# Designing a nanobody against a Chloroflexota response regulatory domain-containing protein

The target, a response regulatory domain-containing protein from Chloroflexota: MVAWNSSGANKMQNILVISKDEEMLNVWTTFFREKNYQVICEKNPNEGLQTSRLLTPALIIIDLDLSQSEYLEFCRQIRSTTNGSILVLASKNNESDISNYYQVGADELITKPVNPMAVLIKAITRLARQEWITPRKEVVQVHV

The starting nanobody, numbered sequentially along its chain: EVQLVESGGGLVQAGGSLRLSCVASGIITDDDIMAWYRQPPGNERDWVATIYEQYTDYADSVKGRFTVSRDNAKNTLYLQMNSLEPEDTATYYCWDIWRDIWGQGTLVTVSS

Computed backbone of the complex, before any changes:
Amino acid sequence: MVAWNSSGANKMQNILVISKDEEMLNVWTTFFREKNYQVICEKNPNEGLQTSRLLTPALIIIDLDLSQSEYLEFCRQIRSTTNGSILVLASKNNESDISNYYQVGADELITKPVNPMAVLIKAITRLARQEWITPRKEVVQVHV
Amino acid sequence: EVQLVESGGGLVQAGGSLRLSCVASGIITDDDIMAWYRQPPGNERDWVATIYEQYTDYADSVKGRFTVSRDNAKNTLYLQMNSLEPEDTATYYCWDIWRDIWGQGTLVTVSS
């Protein structure tokens, strides 16, 4: 009587975008809403963090203009709120910067400037990976 | 309903090349998001590549060696695999992400 695969496929997924960049926001929100995702946009870190705690989004795109130390601390806070994928957009990333972002729980670090469509395909890939990992008789959740 | 059929797998020597095809029974367009995944023997499926419109992305382990492409006129997704390594041995699947349709897979074996 249990239809486990059909109920999993029907769950609404929340995408949180934390950015002040209206042009990039428009590209991402238009695409994901057409694909039946609920997209929530926040413009500041505190509201972004509160929204993440409330909704535990499947995907979070972070595009803020913070100092690196502030950005790393914010990523750590966001990671603590959800097991979803975290994509971080940041400028001027050297190898030690990249390592620091992954250590605080980012799944992708994307160097700005960047085409918003390139961010979109990484986001789609992360969302899709969360849904397919189930073995025939087992459910396995993997975040990478 | 769209069905996906992979082909082009086989046995190849390390350092060799292979091109996989995934033929769709229905129309696919640039609005379809297509991916290649692989399942090594005894392991879980791993992401390989994704294509949407002109945009592509690859797993780190295959960047620079593999190229995903599609021909919408032929309803076909391709994976060009170069510089193959024994660790690339797997069953390769194509996936239409939004339709949630998988092919049945094609086996690639890379011998050392």

All structures and binding outcomes here are computed predictions, with no laboratory measurement behind them.

## Ile33 to Phe and Ile97 to Pro

In the starting nanobody, our first template, Ile33 in CDR1 rests against the target's Phe31 and Ile124, and Ile97 in CDR3 against its Ala128. What happens with Phe at 33 and Pro at 97?

The variant ranks far worse, and the model cannot place it reliably. Phenylalanine may crowd the interface, or proline may distort CDR3, but the pair cannot be separated.

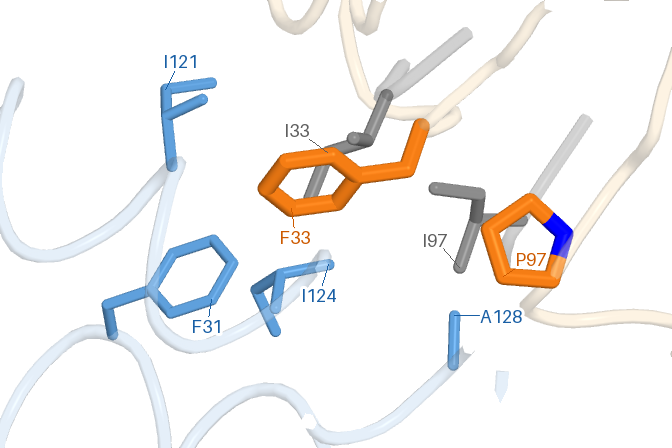
Ile33 to Phe and Ile97 to Pro near target Phe31, Ile124 and Ala128, with old side chains gray, new ones orange and target residues blue. Only one of the repeated predictions is pictured each time, with dashes for its possible hydrogen bonds; the text follows the consensus of the predictions, so the two can differ.

## Thr50 to Gln and Tyr55 to Val

In CDR2, Thr50 touches the target's Ile121 and hydrogen-bonds to its Thr125, while Tyr55 lies against its Met117. How do Gln50 and Val55 compare?

Predicted binding is much weaker, with no dependable pose. Glutamine may be too long for threonine's place, and valine too short to cover target Met117.

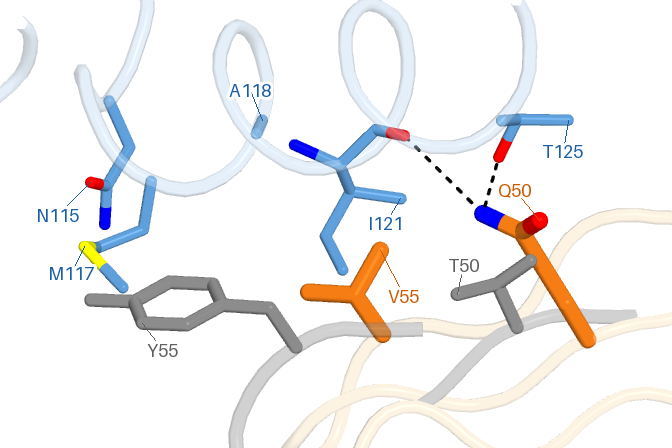
Thr50 to Gln and Tyr55 to Val near target Met117, Ile121 and Thr125.

## Trp98 to Val

Trp98 in CDR3 spreads across the target's Phe31, Lys35 and Tyr37. What does valine do in its place?

This substitution is predicted to be harmful. Val98 reaches only Lys35, and the pose shifts, letting the backbone of the nanobody's Asp31 hydrogen-bond to that lysine. The new bond apparently cannot repay the lost aromatic packing.

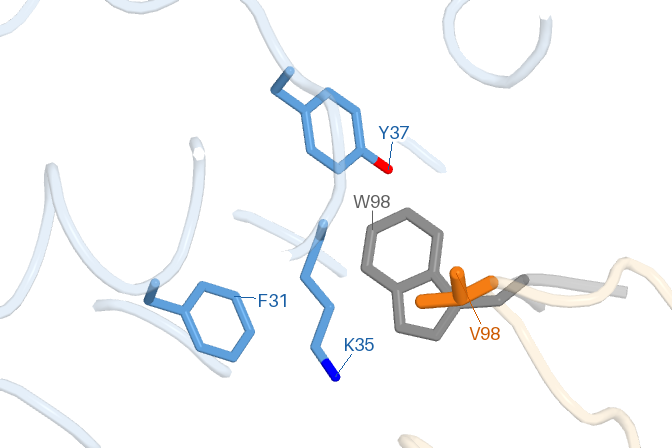
Trp98 to Val near target Phe31, Lys35 and Tyr37.

## Tyr55 to Asp

What if Tyr55, which covers the target's Met117, alone becomes aspartate?

By the model, the variant is far less likely to bind, and its position on the target is uncertain. A short, charged side chain is probably a poor substitute for a ring against methionine's nonpolar surface.

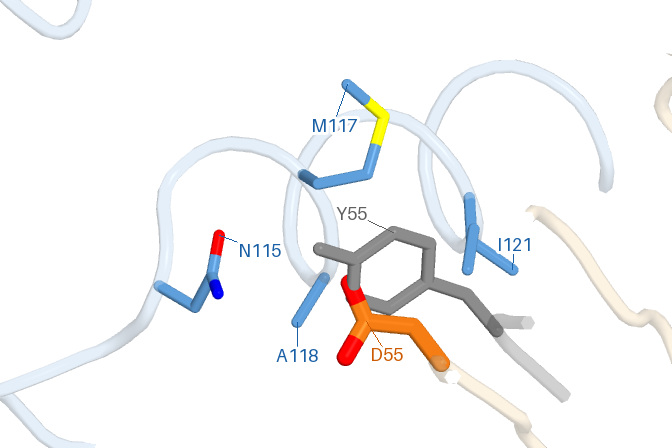
Tyr55 to Asp near target Asn115, Met117 and Ile121.

## Thr50 to Met and Tyr52 to Arg

Thr50 meets the target's Ile121 and Thr125, and Tyr52, also in CDR2, contacts its Phe31, Met117 and Ile121. How do Met50 and Arg52 fare?

They rank far worse, and the nanobody docks differently. Met50 touches target Met117 and Ile121 but lacks the hydrogen bond to Thr125, while Arg52 only grazes Met117. Losing that bond and bringing charge to a hydrophobic patch could both contribute.

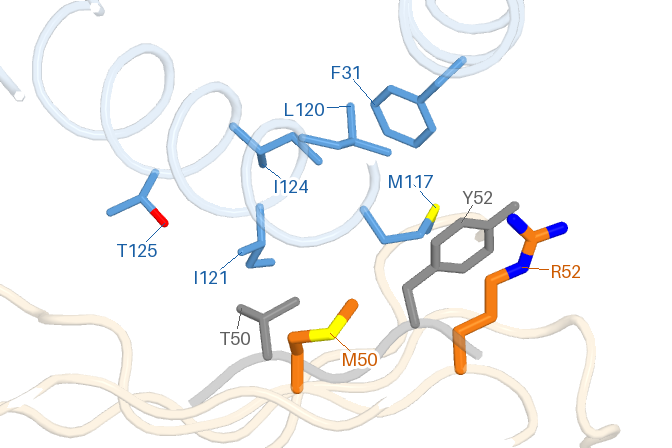
Thr50 to Met and Tyr52 to Arg near target Phe31, Met117, Ile121 and Thr125.

## Thr50 to Val and Tyr55 to Gly

Valine resembles Thr50 without the hydroxyl, and glycine removes the Tyr55 side chain. What follows for a loop that touches the target's Ile121, Thr125 and Met117 through these positions?

The variant is predicted to bind much more weakly, and no convincing pose emerges. Valine's side chain cannot hydrogen-bond and glycine offers little packing, so either could be responsible.

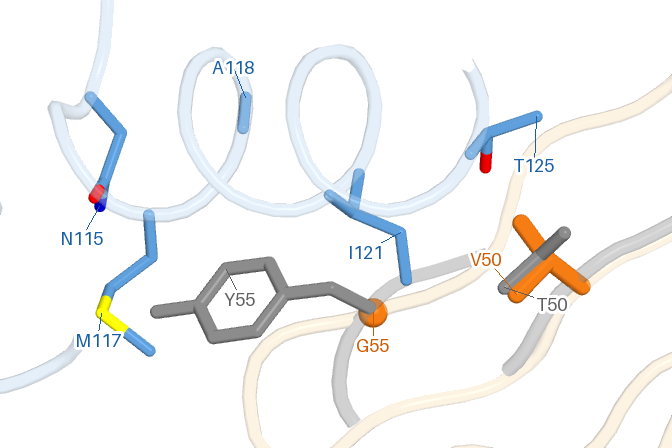
Thr50 to Val and Tyr55 to Gly, overlaid on the template's pose, near target Met117, Ile121 and Thr125.

## Ile51 to Trp and Trp98 to Tyr

Ile51 in CDR2 only brushes the target's Ile121, whereas Trp98 lies on its Phe31, Lys35 and Tyr37. What comes of Trp51 with Tyr98?

Predicted binding is stronger, and both substitutions enter the template. Trp51 remains marginal to the interface. Tyr98 keeps tryptophan's partners, adds target Ile124 and hydrogen-bonds to Tyr37. The smaller ring may fit better, although a contribution from Trp51 cannot be excluded.

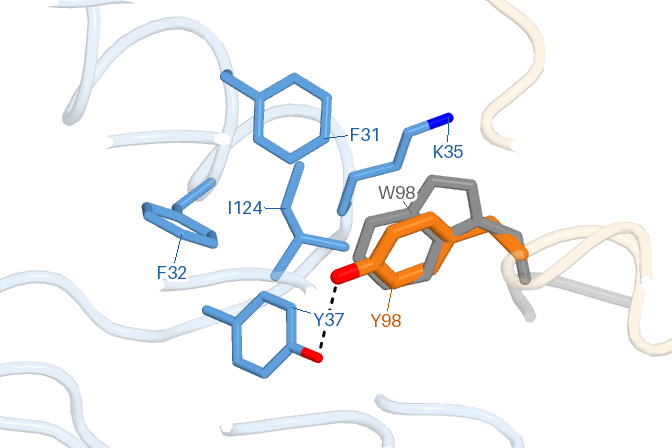
Trp98 to Tyr near target Phe31, Lys35, Tyr37 and Ile124.

## Asp100 to Leu

Asp100 in CDR3 has no consistent contact with the target in this template. What is the effect of leucine here?

The substitution is predicted to be very harmful, leaving no reliable pose. The contacts do not explain this, though aspartate might help shape the loop.

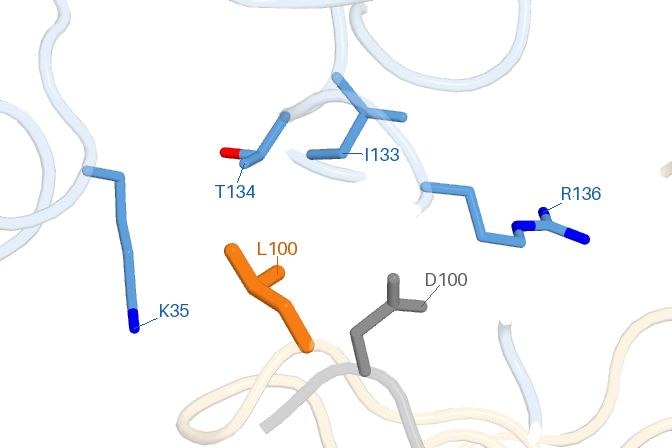
Asp100 to Leu with target Lys35, Ile133, Thr134 and Arg136.

## Glu53 to Gln and Tyr98 to Phe

Glu53 in CDR2 skims the target's Met117, and Tyr98 contacts its Phe31, Lys35, Tyr37 and Ile124, hydrogen-bonding to Tyr37. What happens when Gln53 removes a charge and Phe98 a hydroxyl?

The variant ranks better and becomes the template. Gln53 still hardly touches Met117, and Phe98 retains the packing without the hydrogen bond. That bond therefore seems dispensable, but the gain could come from either substitution.

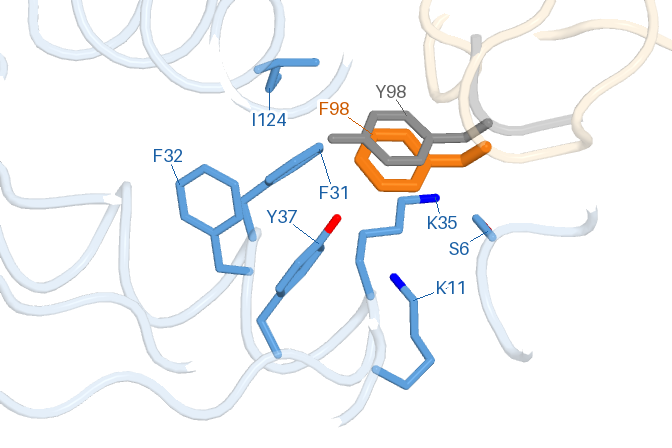
Tyr98 to Phe near target Phe31, Lys35, Tyr37 and Ile124.

## Phe98 to Asp and Asp100 to Gln

Phe98 sits among the target's Phe31, Lys35, Tyr37 and Ile124, and in this template Asp100 touches its Trp4 and hydrogen-bonds to that residue's backbone. How do Asp98 and Gln100 perform?

The model makes this variant less likely to bind. Asp98 keeps only Lys35, forming a salt bridge, and Gln100 hydrogen-bonds to target Glu131. The nanobody's Asp31 and Ile33 also engage Lys35, while its Tyr52 loses target Leu120. The new polar contacts probably fail to compensate for the missing ring.

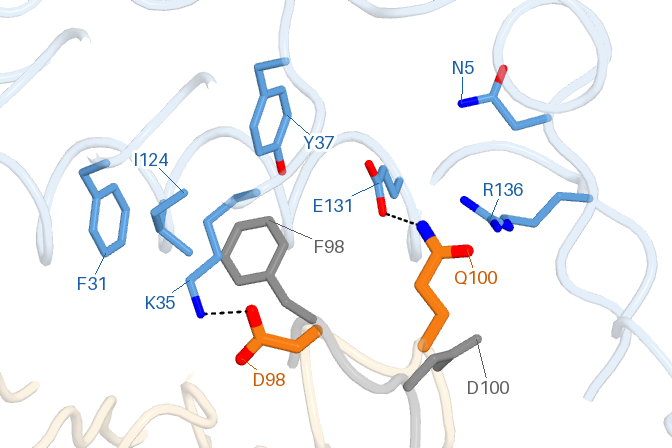
Phe98 to Asp and Asp100 to Gln near target Phe31, Lys35, Tyr37 and Glu131.

## Asp31 to Glu and Phe98 to Leu

The nanobody's Asp31, in CDR1, scarcely reaches the target's Lys35, which Phe98 contacts along with target Phe31, Tyr37 and Ile124. What do the longer Glu31 and the aliphatic Leu98 bring?

Predicted binding is weaker. Glu31 forms a salt bridge with Lys35, but Leu98 holds only that lysine. The nanobody's Ile97 gains target Ile124, and its Tyr52 loses Leu120. Hydrophobicity alone seems insufficient at 98, where a flat ring reaches more of the surface.

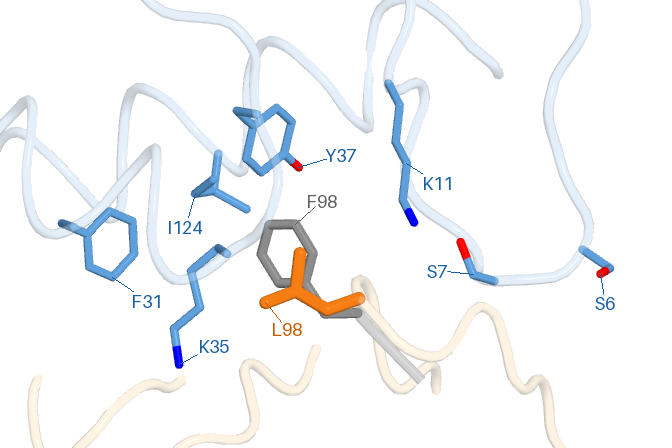
Phe98 to Leu near target Phe31, Lys35, Tyr37 and Ile124.

## Tyr55 to Glu and Phe98 to Leu

Tyr55 now lies against the target's Asn115, Met117 and Ile121 and hydrogen-bonds to Asn115, while Phe98 covers the patch around target Phe31. What results from Glu55 with Leu98?

This variant ranks far worse. Glu55 keeps the hydrogen bond and touches Met117 and Ile121, but no longer packs against Asn115. Leu98 meets only target Trp4 and Lys35. The drop exceeds that of the previous Leu98 variant, suggesting that glutamate carries its own cost.

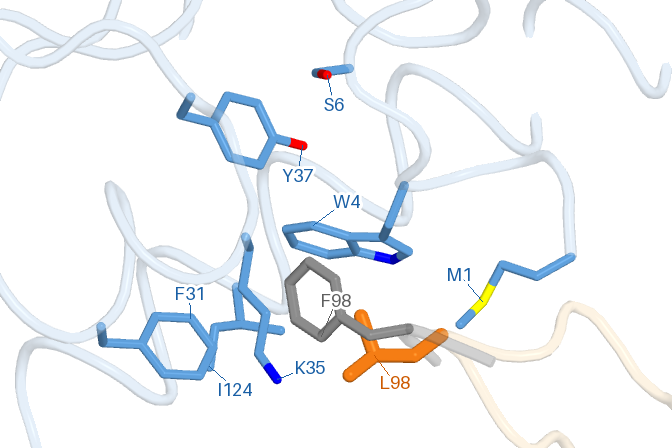
Phe98 to Leu with target Trp4, Phe31, Lys35 and Tyr37.

## Tyr55 to Phe

Tyr55 offers a ring to the target's Asn115, Met117 and Ile121, plus a hydrogen bond to Asn115. What happens without its hydroxyl?

The substitution is predicted to be harmless but brings no clear gain, so the template keeps tyrosine. Phe55 preserves the packing and loses the hydrogen bond, implying that the ring is what matters.

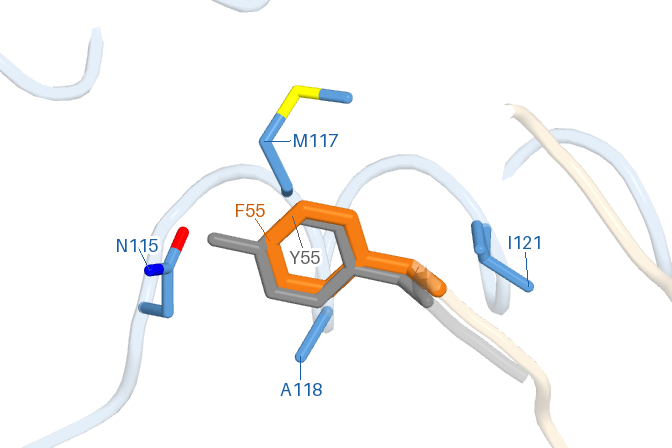
Tyr55 to Phe near target Asn115, Met117 and Ile121.

## Thr50 to Glu and Tyr55 to Trp

Thr50 contacts the target's Ile121 and Thr125, and Tyr55 its Asn115, Met117 and Ile121. How does the interface respond to Glu50 and Trp55?

The pair is predicted to bind far more weakly, with no trustworthy pose. Glutamate may bury a charge, or tryptophan may be too bulky. Since both change together, tryptophan's own effect remains unknown.

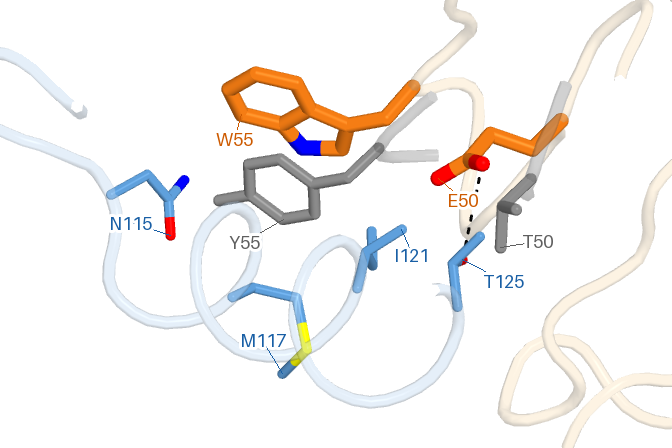
Thr50 to Glu and Tyr55 to Trp near target Asn115, Met117, Ile121 and Thr125.

## Thr50 to His

Thr50 rests on the target's Ile121 and hydrogen-bonds to its Thr125. What does histidine do as the only substitution?

Binding is far less likely by the model, which settles on no pose. Histidine can hydrogen-bond, but its ring probably does not fit. Together with the earlier paired substitutions, this suggests a site that needs both small size and a hydroxyl.

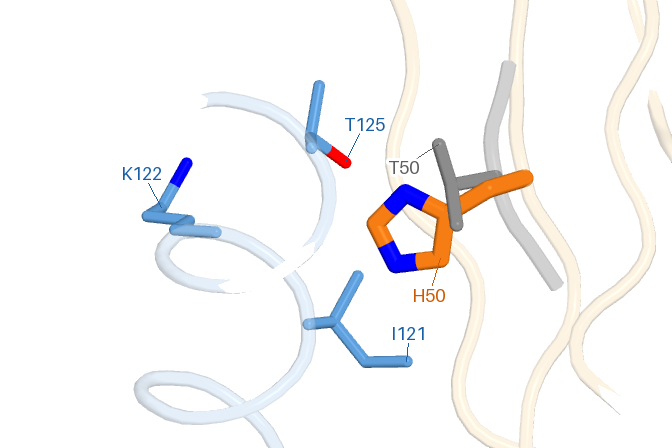
Thr50 to His, overlaid on the template's pose, near target Ile121, Lys122 and Thr125.

## Tyr52 to Trp and Trp95 to Phe

Tyr52 contacts the target's Phe31, Met117, Leu120 and Ile121, and Trp95 in CDR3 rests on its Ala128. What follows from enlarging the first ring and shrinking the second?

The variant ranks worse. Trp52 keeps tyrosine's partners, but Phe95 leaves Ala128 and only brushes target Trp132. The nanobody's Ile97 gains target Ile124, while its Tyr55 stops packing against Asn115. The lost Ala128 contact is a plausible cause, though Trp52 may also disturb CDR2.

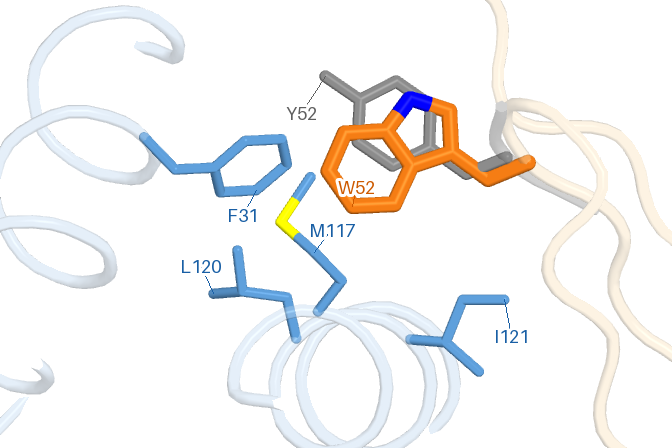
Tyr52 to Trp near target Phe31, Met117, Leu120 and Ile121.

## Ile33 to Val

Ile33 touches the target's Phe31 and Ile124. What does trimming it to valine do?

The substitution is predicted to be helpful and joins the template. Val33 keeps Ile124 but no longer contacts Phe31. A lost contact does not itself explain the gain, though a smaller side chain might let neighboring rings settle more comfortably.

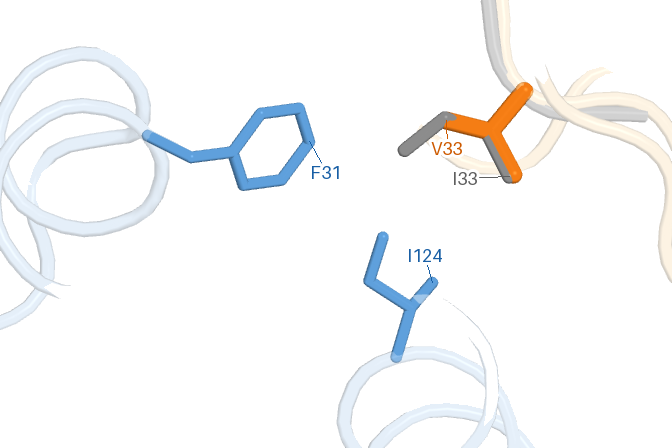
Ile33 to Val near target Phe31 and Ile124.

## The resulting design and what the target wants

The best design carries Ile33 to Val, Ile51 to Trp, Glu53 to Gln and Trp98 to Phe. It ranks far better than the starting nanobody, and its interface is confidently predicted.

Its sequence: EVQLVESGGGLVQAGGSLRLSCVASGIITDDDVMAWYRQPPGNERDWVATWYQQYTDYADSVKGRFTVSRDNAKNTLYLQMNSLEPEDTATYYCWDIFRDIWGQGTLVTVSS

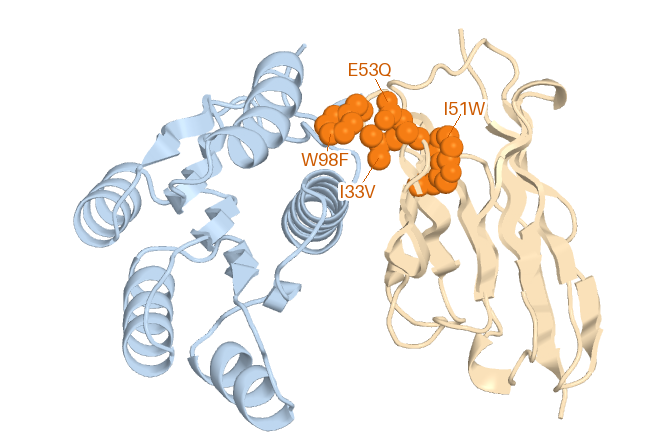
The whole final complex, with the target pale blue, the nanobody pale orange and side chains that differ from the start as orange spheres.

The predictions favor covering the target's largely hydrophobic helical surface with rings of moderate size. Position 98 suits Phe or Tyr against target Phe31, Lys35 and Ile124, and position 55 accepts either against Asn115 and Met117. Tyr52 spans target Phe31, Met117 and Leu120. Smaller side chains suit position 33, with Val against Ile124, and position 50, where Thr touches Ile121 and hydrogen-bonds to Thr125.

The nanobody's Trp95 and Ile97 cover target Ala128. Its Trp47 rests on Thr125 and Arg129, and its Asp57 forms a salt bridge with Lys122, though neither Trp47 nor Asp57 was varied.

The predictions argue against replacing Thr50, putting leucine at 100, or trading the rings at 52, 55 and 98 for charged or aliphatic side chains, even when a salt bridge to target Lys35 comes with the trade.